A minibinder for a Janthinobacterium LysR substrate-binding domain

The binder covered a mixed surface on its target, a LysR substrate-binding domain-containing protein from Janthinobacterium: an exposed strand edge, a hydrophobic patch beside the C-terminal helix, and a rim of polar loops. The 67-residue starting design met it with two helices and a short strand. All structures and binding outcomes here were computed predictions, and none was measured experimentally.

Target sequence: MLAEFSQRHPAIALELDFSDALADVVIRIGKPRDSRLAARKLGQFRSCLVASPAYLARHGTPSRPLDLQHHTCLHYRFRHSGKVEQWQLHQEAEAPLPDLPLSMVCNNVEARLHFARQGLGIAWLPDFHVRSAIDDGSLVEVLRDYAIAGHPAHSCWLLWPSGPHLAPKVRVLVDFLAEAKLLSPLAHK

Starting binder: MKEKIISLIRRLIIFLVKFGKEGLKINLDDDDDDEEEEDEDEDEKERREIIKQLKKDIKELEKEKGN

Modelled complex:
Amino acid sequence: MLAEFSQRHPAIALELDFSDALADVVIRIGKPRDSRLAARKLGQFRSCLVASPAYLARHGTPSRPLDLQHHTCLHYRFRHSGKVEQWQLHQEAEAPLPDLPLSMVCNNVEARLHFARQGLGIAWLPDFHVRSAIDDGSLVEVLRDYAIAGHPAHSCWLLWPSGPHLAPKVRVLVDFLAEAKLLSPLAHK
Amino acid sequence: MKEKIISLIRRLIIFLVKFGKEGLKINLDDDDDDEEEEDEDEDEKERREIIKQLKKDIKELEKEKGN
């Protein structure tokens, strides 16, 4: 995680420079508070649990988060902190989610999507990342109600300087993203 | 072209989600901001390459919409 770095690292410096308006655009999570910047909501997203139908046929479909301790869990590990990404599921009263099996730990989002589609296990991934796999049936969402209840949707925003002299490249990007379906919620099923 | 830009933006959003960042500052100007950082890890290199490709694709999109 970049938070371990000094503020000389580019990512940390970029966050500290948001008020300096040195960038053409900013992509951010959470509703912006600065009224000087033009803003467009790109959409909302949340993380979801997915597995292939073949995996679920062999291993059963978990009905509760506790069932995950008996499943192959495809985790993400943050490189700098070494911490494993937590699966933010609503937990039934009194019991925290047990330590999930570290069946596979990977620092690559695309690899986990691929492994889940191959039937290797259950993965926690952003909904927009798995949309095509859900639509074509190669992945199925599991524990959906627990995922929705355990984790509020994130809003994603594009910000840019307001004013009469907007750079053409910024205008082009803003107009393009206004027409794109960049972040759409998963269809229920 | 359009699908490439959408894919690049989605990858940047995944980057924000994974690293707990609330914002990603993007400069769309020329590539003088693309210098490789010392001690840059694989994730930071990926982010830099995505932004570099995004700059190129937006520049091409600008030509299509411009005079």

Step 1. I9Y/I58F changed both binder helices, where I9 had rested against target I27 and L182, and I58 against target K169 and L173. The pair was predicted to impair binding, so the starting sequence remained the working design. Y9 additionally reached target L173 and L177, F58 lay on target V172 and L173, and the binder shifted. The rings may have needed too much room, though neither was tested alone.

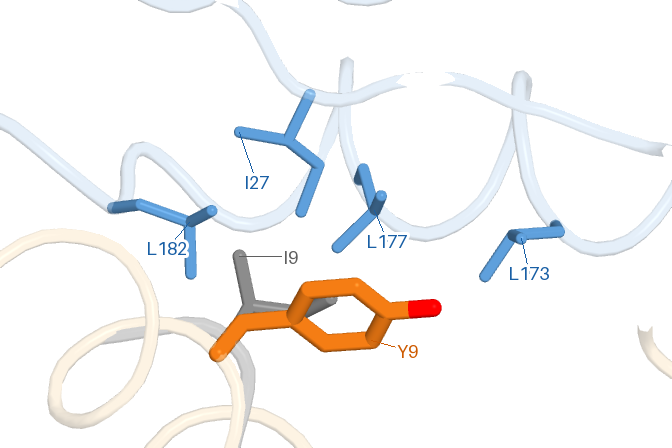
I9Y, with the old side chain in gray, the new one in orange, and target I27, L173, L177 and L182 in blue. These views use one predicted model apiece and draw its polar contacts as dashes; the text goes by what most predictions agree on, which may be fewer bonds.

Step 2. Next came I26N/L61I. Binder I26 had made backbone hydrogen bonds with target D24 and V25 and leaned on target V25 and I27, while binder L61 touched target V172 and F176. Predicted binding was severely impaired, and both replacements were dropped. The variant could not be placed reliably. Losing a hydrophobic side chain at the strand pairing was a plausible but unisolated cause.

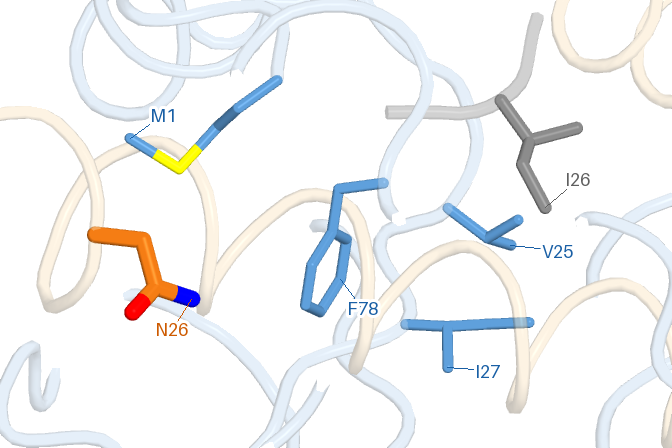
I26N, with the variant laid onto the earlier pose, near target V25 and I27.

Step 3. E42K/K65W altered the second helix, where E42 had touched target R79 and K65 only grazed target D175. Predicted binding was essentially unchanged, and neither was kept. W65 spread over target D175, F176 and E179, while K42 merely brushed target N108. The added surface was either worth little or offset by losses elsewhere.

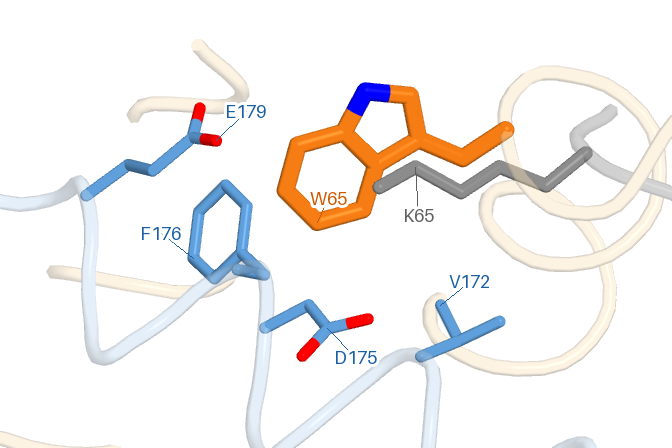
K65W beside target V172, D175, F176 and E179.

Step 4. L61Y replaced the leucine lying on target V172 and F176. It made no appreciable difference to predicted binding, and leucine stayed. Tyrosine met the same residues, suggesting that the site could house a single ring without benefiting from it.

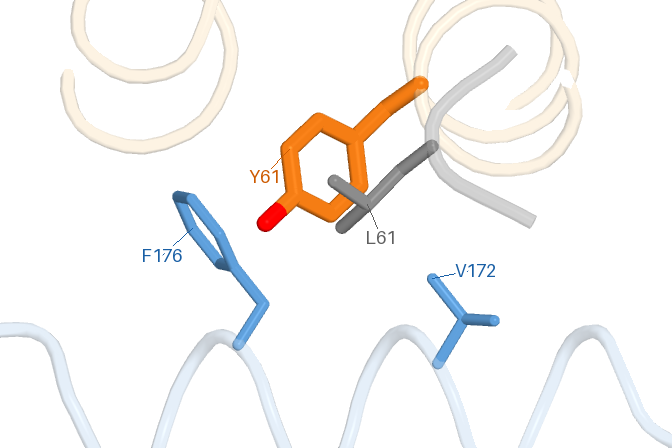
L61Y with target V172 and F176.

Step 5. I5Y changed a first-helix residue that sat against target F176. The replacement was predicted to impair binding and was discarded. No dependable pose emerged, so contacts could not explain the result.

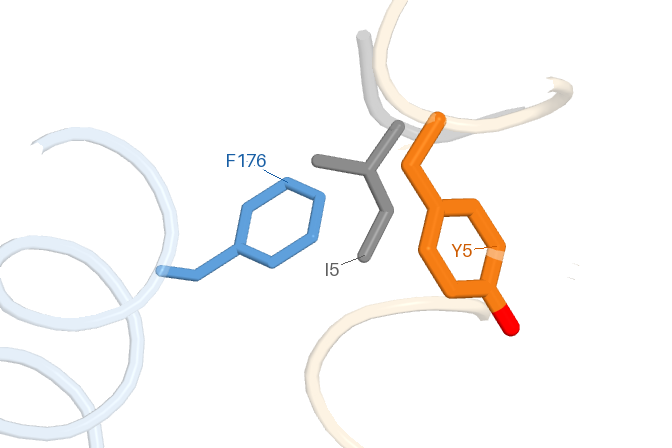
I5Y and target F176.

Step 6. I14L exchanged isomers in the first helix, where I14 had nestled among target V109, F128 and H129. This was predicted to improve binding and became the working design. Leucine kept those partners, while binder L12 reached target I27, the backbone of binder K18 hydrogen-bonded to target Y76, and binder E22 formed a salt bridge with target R28. Moving the branch point away from the backbone probably let the helix settle better.

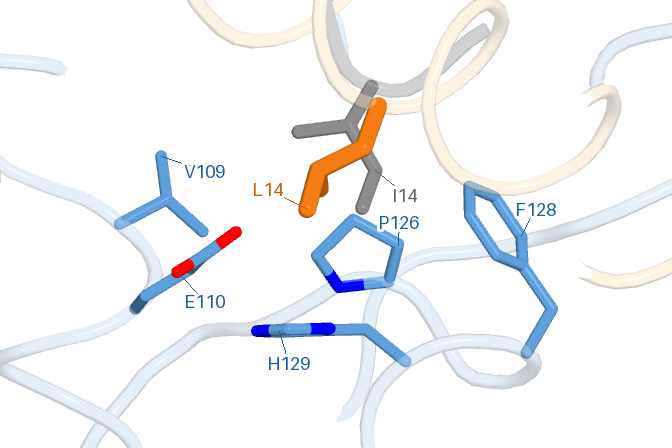
I14L among target V109, E110, P126, F128 and H129.

Step 7. I26K/D41T replaced the strand isoleucine paired with target D24 and V25, and a loop aspartate that skimmed target R79. Binding was predicted to be impaired, and the pair was set aside. The binder adopted a different pose, with T41 against target R79 and K26 lacking any lasting contact. As in step 2, a polar residue may have unsettled the strand, but a second replacement again clouded the cause.

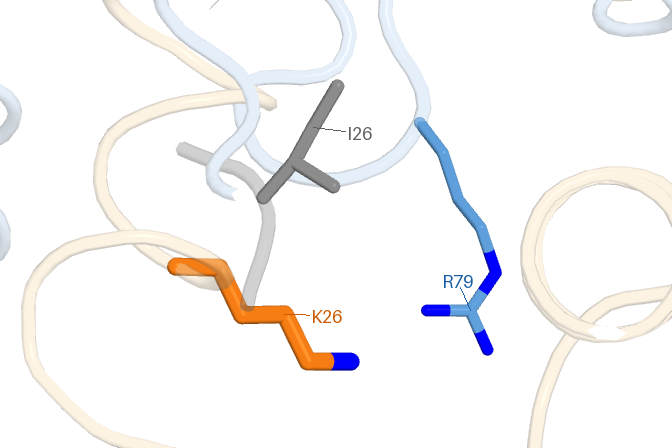
I26K, with the old binder laid onto the new pose and target R79 drawn.

Step 8. V17Y enlarged a first-helix valine that touched target F45. Predicted binding held level, so valine was retained. Y17 lay against target E85 and P126 and hydrogen-bonded to the glutamate. That bond perhaps only repaid the cost of stripping water from the polar groups.

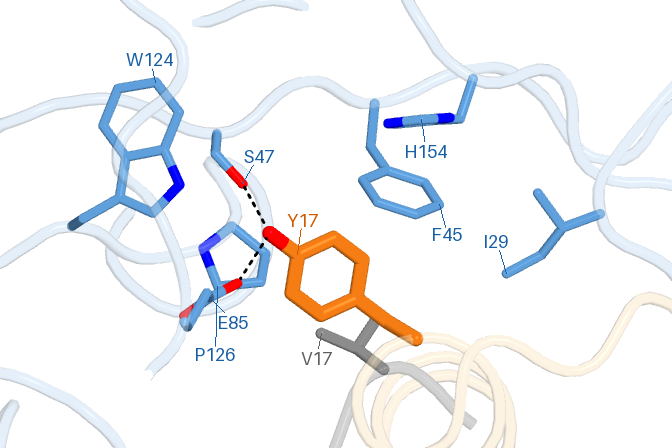
V17Y with nearby target residues, including F45, E85 and P126.

Step 9. K21E/D43N replaced a loop lysine in glancing contact with target F5 and I29, and a second-helix aspartate salt-bridged to target R79. Together they were predicted to improve binding greatly, and both joined I14L in the working design. E21 had no persistent partner, whereas N43 hydrogen-bonded to the backbone of target N107 and V109 and lay against target N108 and V109. Binder R11 also gained a salt bridge with target E110, and binder L14 and F15 reached target P126 and V109, respectively. Asparagine can donate side-chain hydrogen bonds that aspartate cannot, which may have helped seat this region, although the two replacements were never separated.

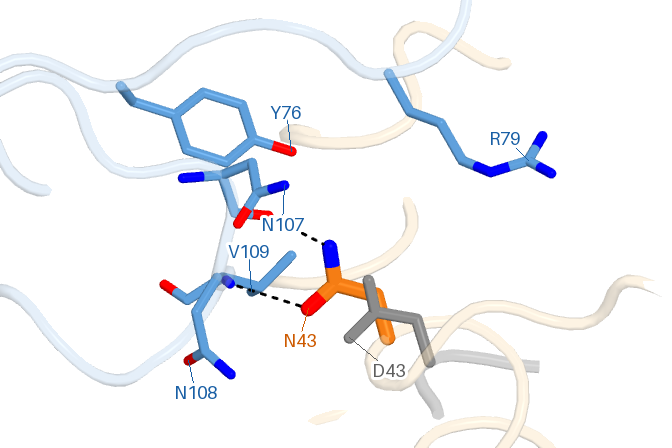
D43N near target Y76, R79, N107, N108 and V109.

Step 10. In F15Y/I58V, the phenylalanine had covered target V109 and E110, and the isoleucine target K169 and L173. A large impairment of binding was predicted, and the working design stood. V58 kept the same partners, but Y15 held only target V109, and binder R11 lost its salt bridge to target E110. Either the added hydroxyl or the shorter side chain at position 58 could have been responsible.

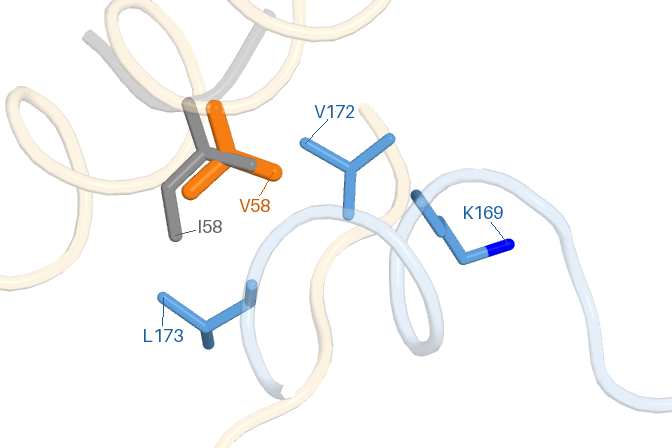
I58V beside target K169, V172 and L173.

Step 11. F15M/K18N changed the same phenylalanine and a lysine that touched target Y76, V109 and P126 and formed a salt bridge with target E85. The combination was predicted to impair binding sharply and was rejected. M15 made no stable contact. N18 hydrogen-bonded to target R112 but no longer reached target E85 or P126. Loss of the ring, the long charged side chain, or both probably mattered.

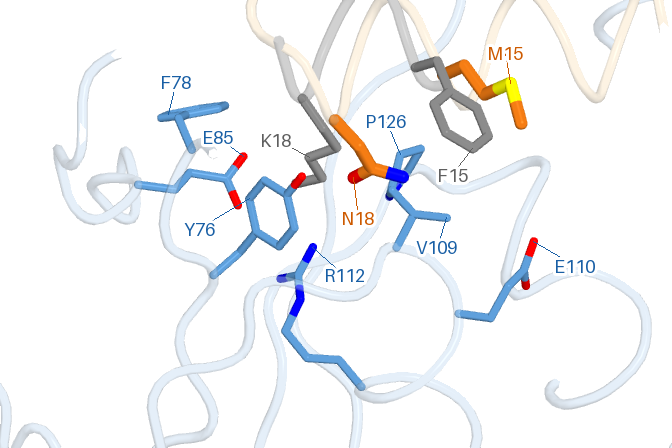
K18N and F15M with target residues including Y76, E85, V109, E110 and R112.

Step 12. L61W returned to the leucine on target V172 and F176. Tryptophan impaired predicted binding and was not kept. It touched the same residues, but binder E22 lost its salt bridge to target R28 and its backbone pairing with target I29. Since tyrosine had been tolerated, the larger double ring may have exceeded the available space and disturbed distant contacts.

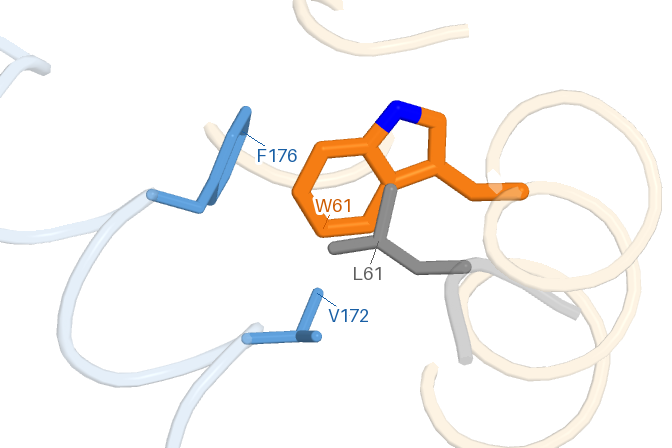
L61W against target V172 and F176.

Step 13. L24V shortened a strand residue whose backbone paired with target I27. The prediction was impaired binding, so leucine remained. The pairing survived, but binder L16 and V17 lost touch with target R28 and I29, respectively. Leucine may have helped position the first helix against the binder's own strand.

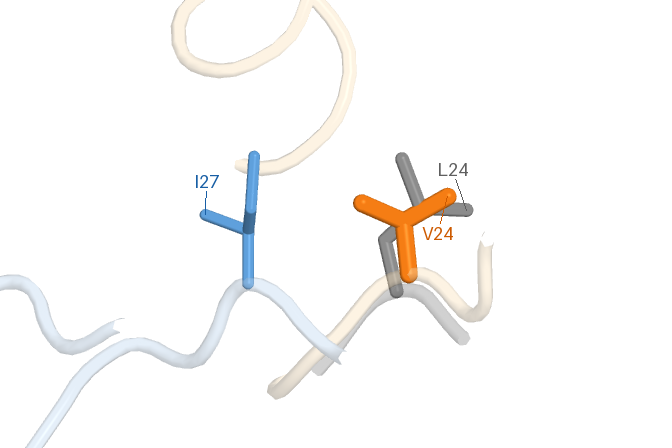
L24V and target I27.

Step 14. I9T replaced an isoleucine that by now rested on target L177 and L182. It was predicted to impair binding and was dropped. Threonine retained both neighbors, but its smaller, polar side chain presumably suited these leucines less well than the close hydrophobic fit of isoleucine.

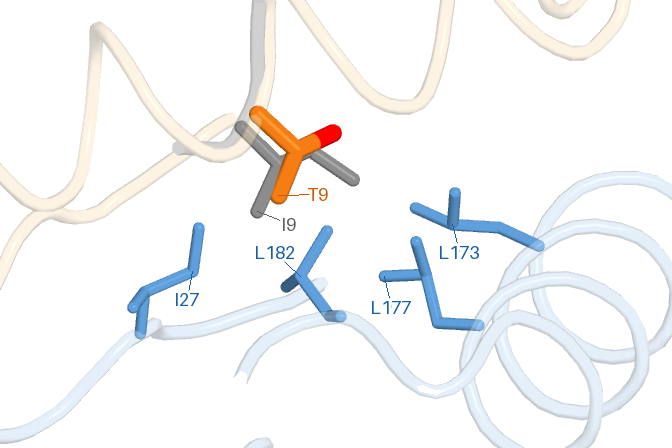
I9T among target I27, L173, L177 and L182.

Step 15. D34S/E46M removed two binder acids: D34, without a regular target partner, and E46, close to the like charge of target E110. Predicted binding scarcely moved, and neither replacement was adopted. S34 remained unengaged and M46 only grazed target E110, so any repulsion there was probably minor.

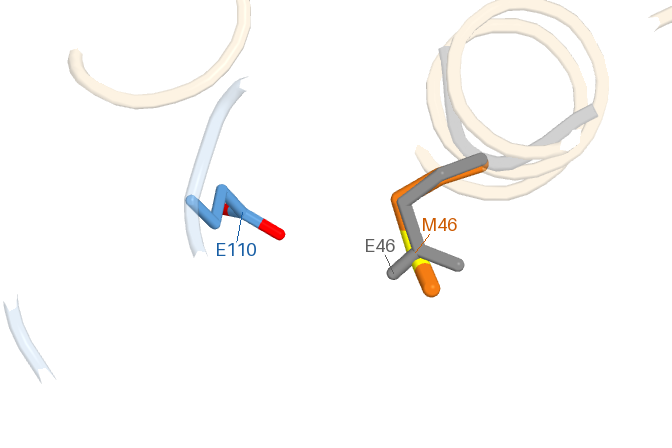
E46M near target E110.

Step 16. K2I/I9W changed the lysine lying on target F176 and the isoleucine on target L177 and L182. This pair was predicted to impair binding greatly and was discarded. I2 kept the lysine's partner and W9 additionally reached target I27 and L173, but binder I13, F15 and V17 lost contact with target L182, E110 and I29, respectively. As in step 1, bulk at position 9 may have displaced the helix, though K2I could have contributed.

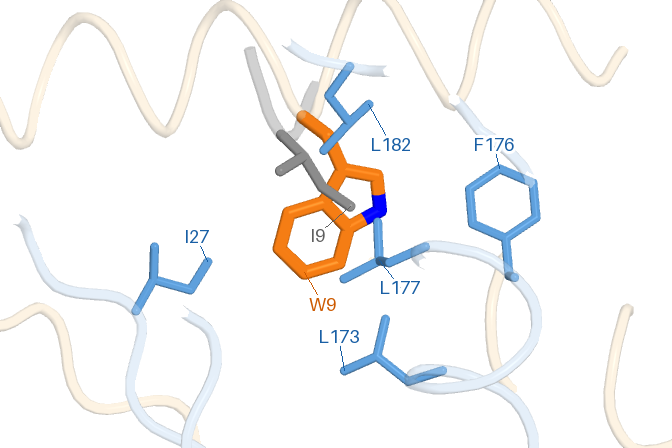
I9W with target I27, L173, F176, L177 and L182.

Step 17. L16Q/I58M replaced a leucine spanning target I27, R28 and I29, and the isoleucine on target K169 and L173. Predicted binding was impaired, leaving the working design unchanged. Q16 hydrogen-bonded to the backbone of target I27 but lost target R28, while M58 traded target K169 for V172. The new bond apparently did not compensate for altered packing at one or both sites.

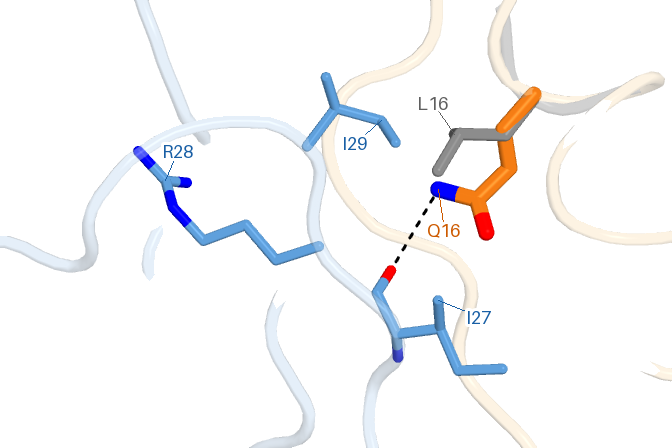
L16Q beside target I27, R28 and I29.

The best design overall carried I14L/K21E/D43N. It had a confidently modelled interface and was predicted to bind far better than the start.

Final binder: MKEKIISLIRRLILFLVKFGEEGLKINLDDDDDDEEEEDEDENEKERREIIKQLKKDIKELEKEKGN

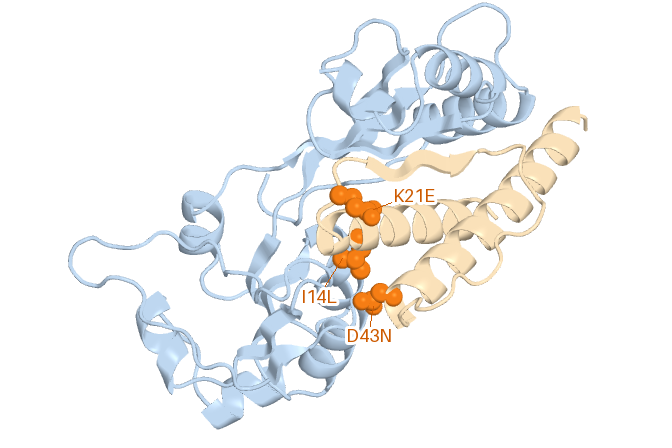
The final complex, with the target in pale blue, the binder in pale orange, and side chains that differ from the start as orange spheres.

Overall, the predictions favored closely fitted aliphatic side chains along the binder's first helix: I5 and I6 on target F176, I9 and I13 around target L182, L14 among target V109, P126, F128 and H129, and L16 and V17 by target I29. Binder L24 and I26 supplied a hydrophobic strand paired with target I27 and V25, while binder L28, I58 and L61 covered the target's C-terminal helix. At the rim, the favored design placed F15 on target V109, used R11 and K18 for salt bridges with target E110 and E85, and offered the N43 amide, introduced together with E21, to the target backbone.

The predictions disfavored tyrosine at binder position 5, threonine at 9, valine at 24 and tryptophan at 61. Less certainly, because the evidence came from paired replacements, they argued against aromatics at 9, polar residues at 16 or 26, and changes to binder F15, K18 or I58. Larger side chains often touched more of the target without improving predicted binding.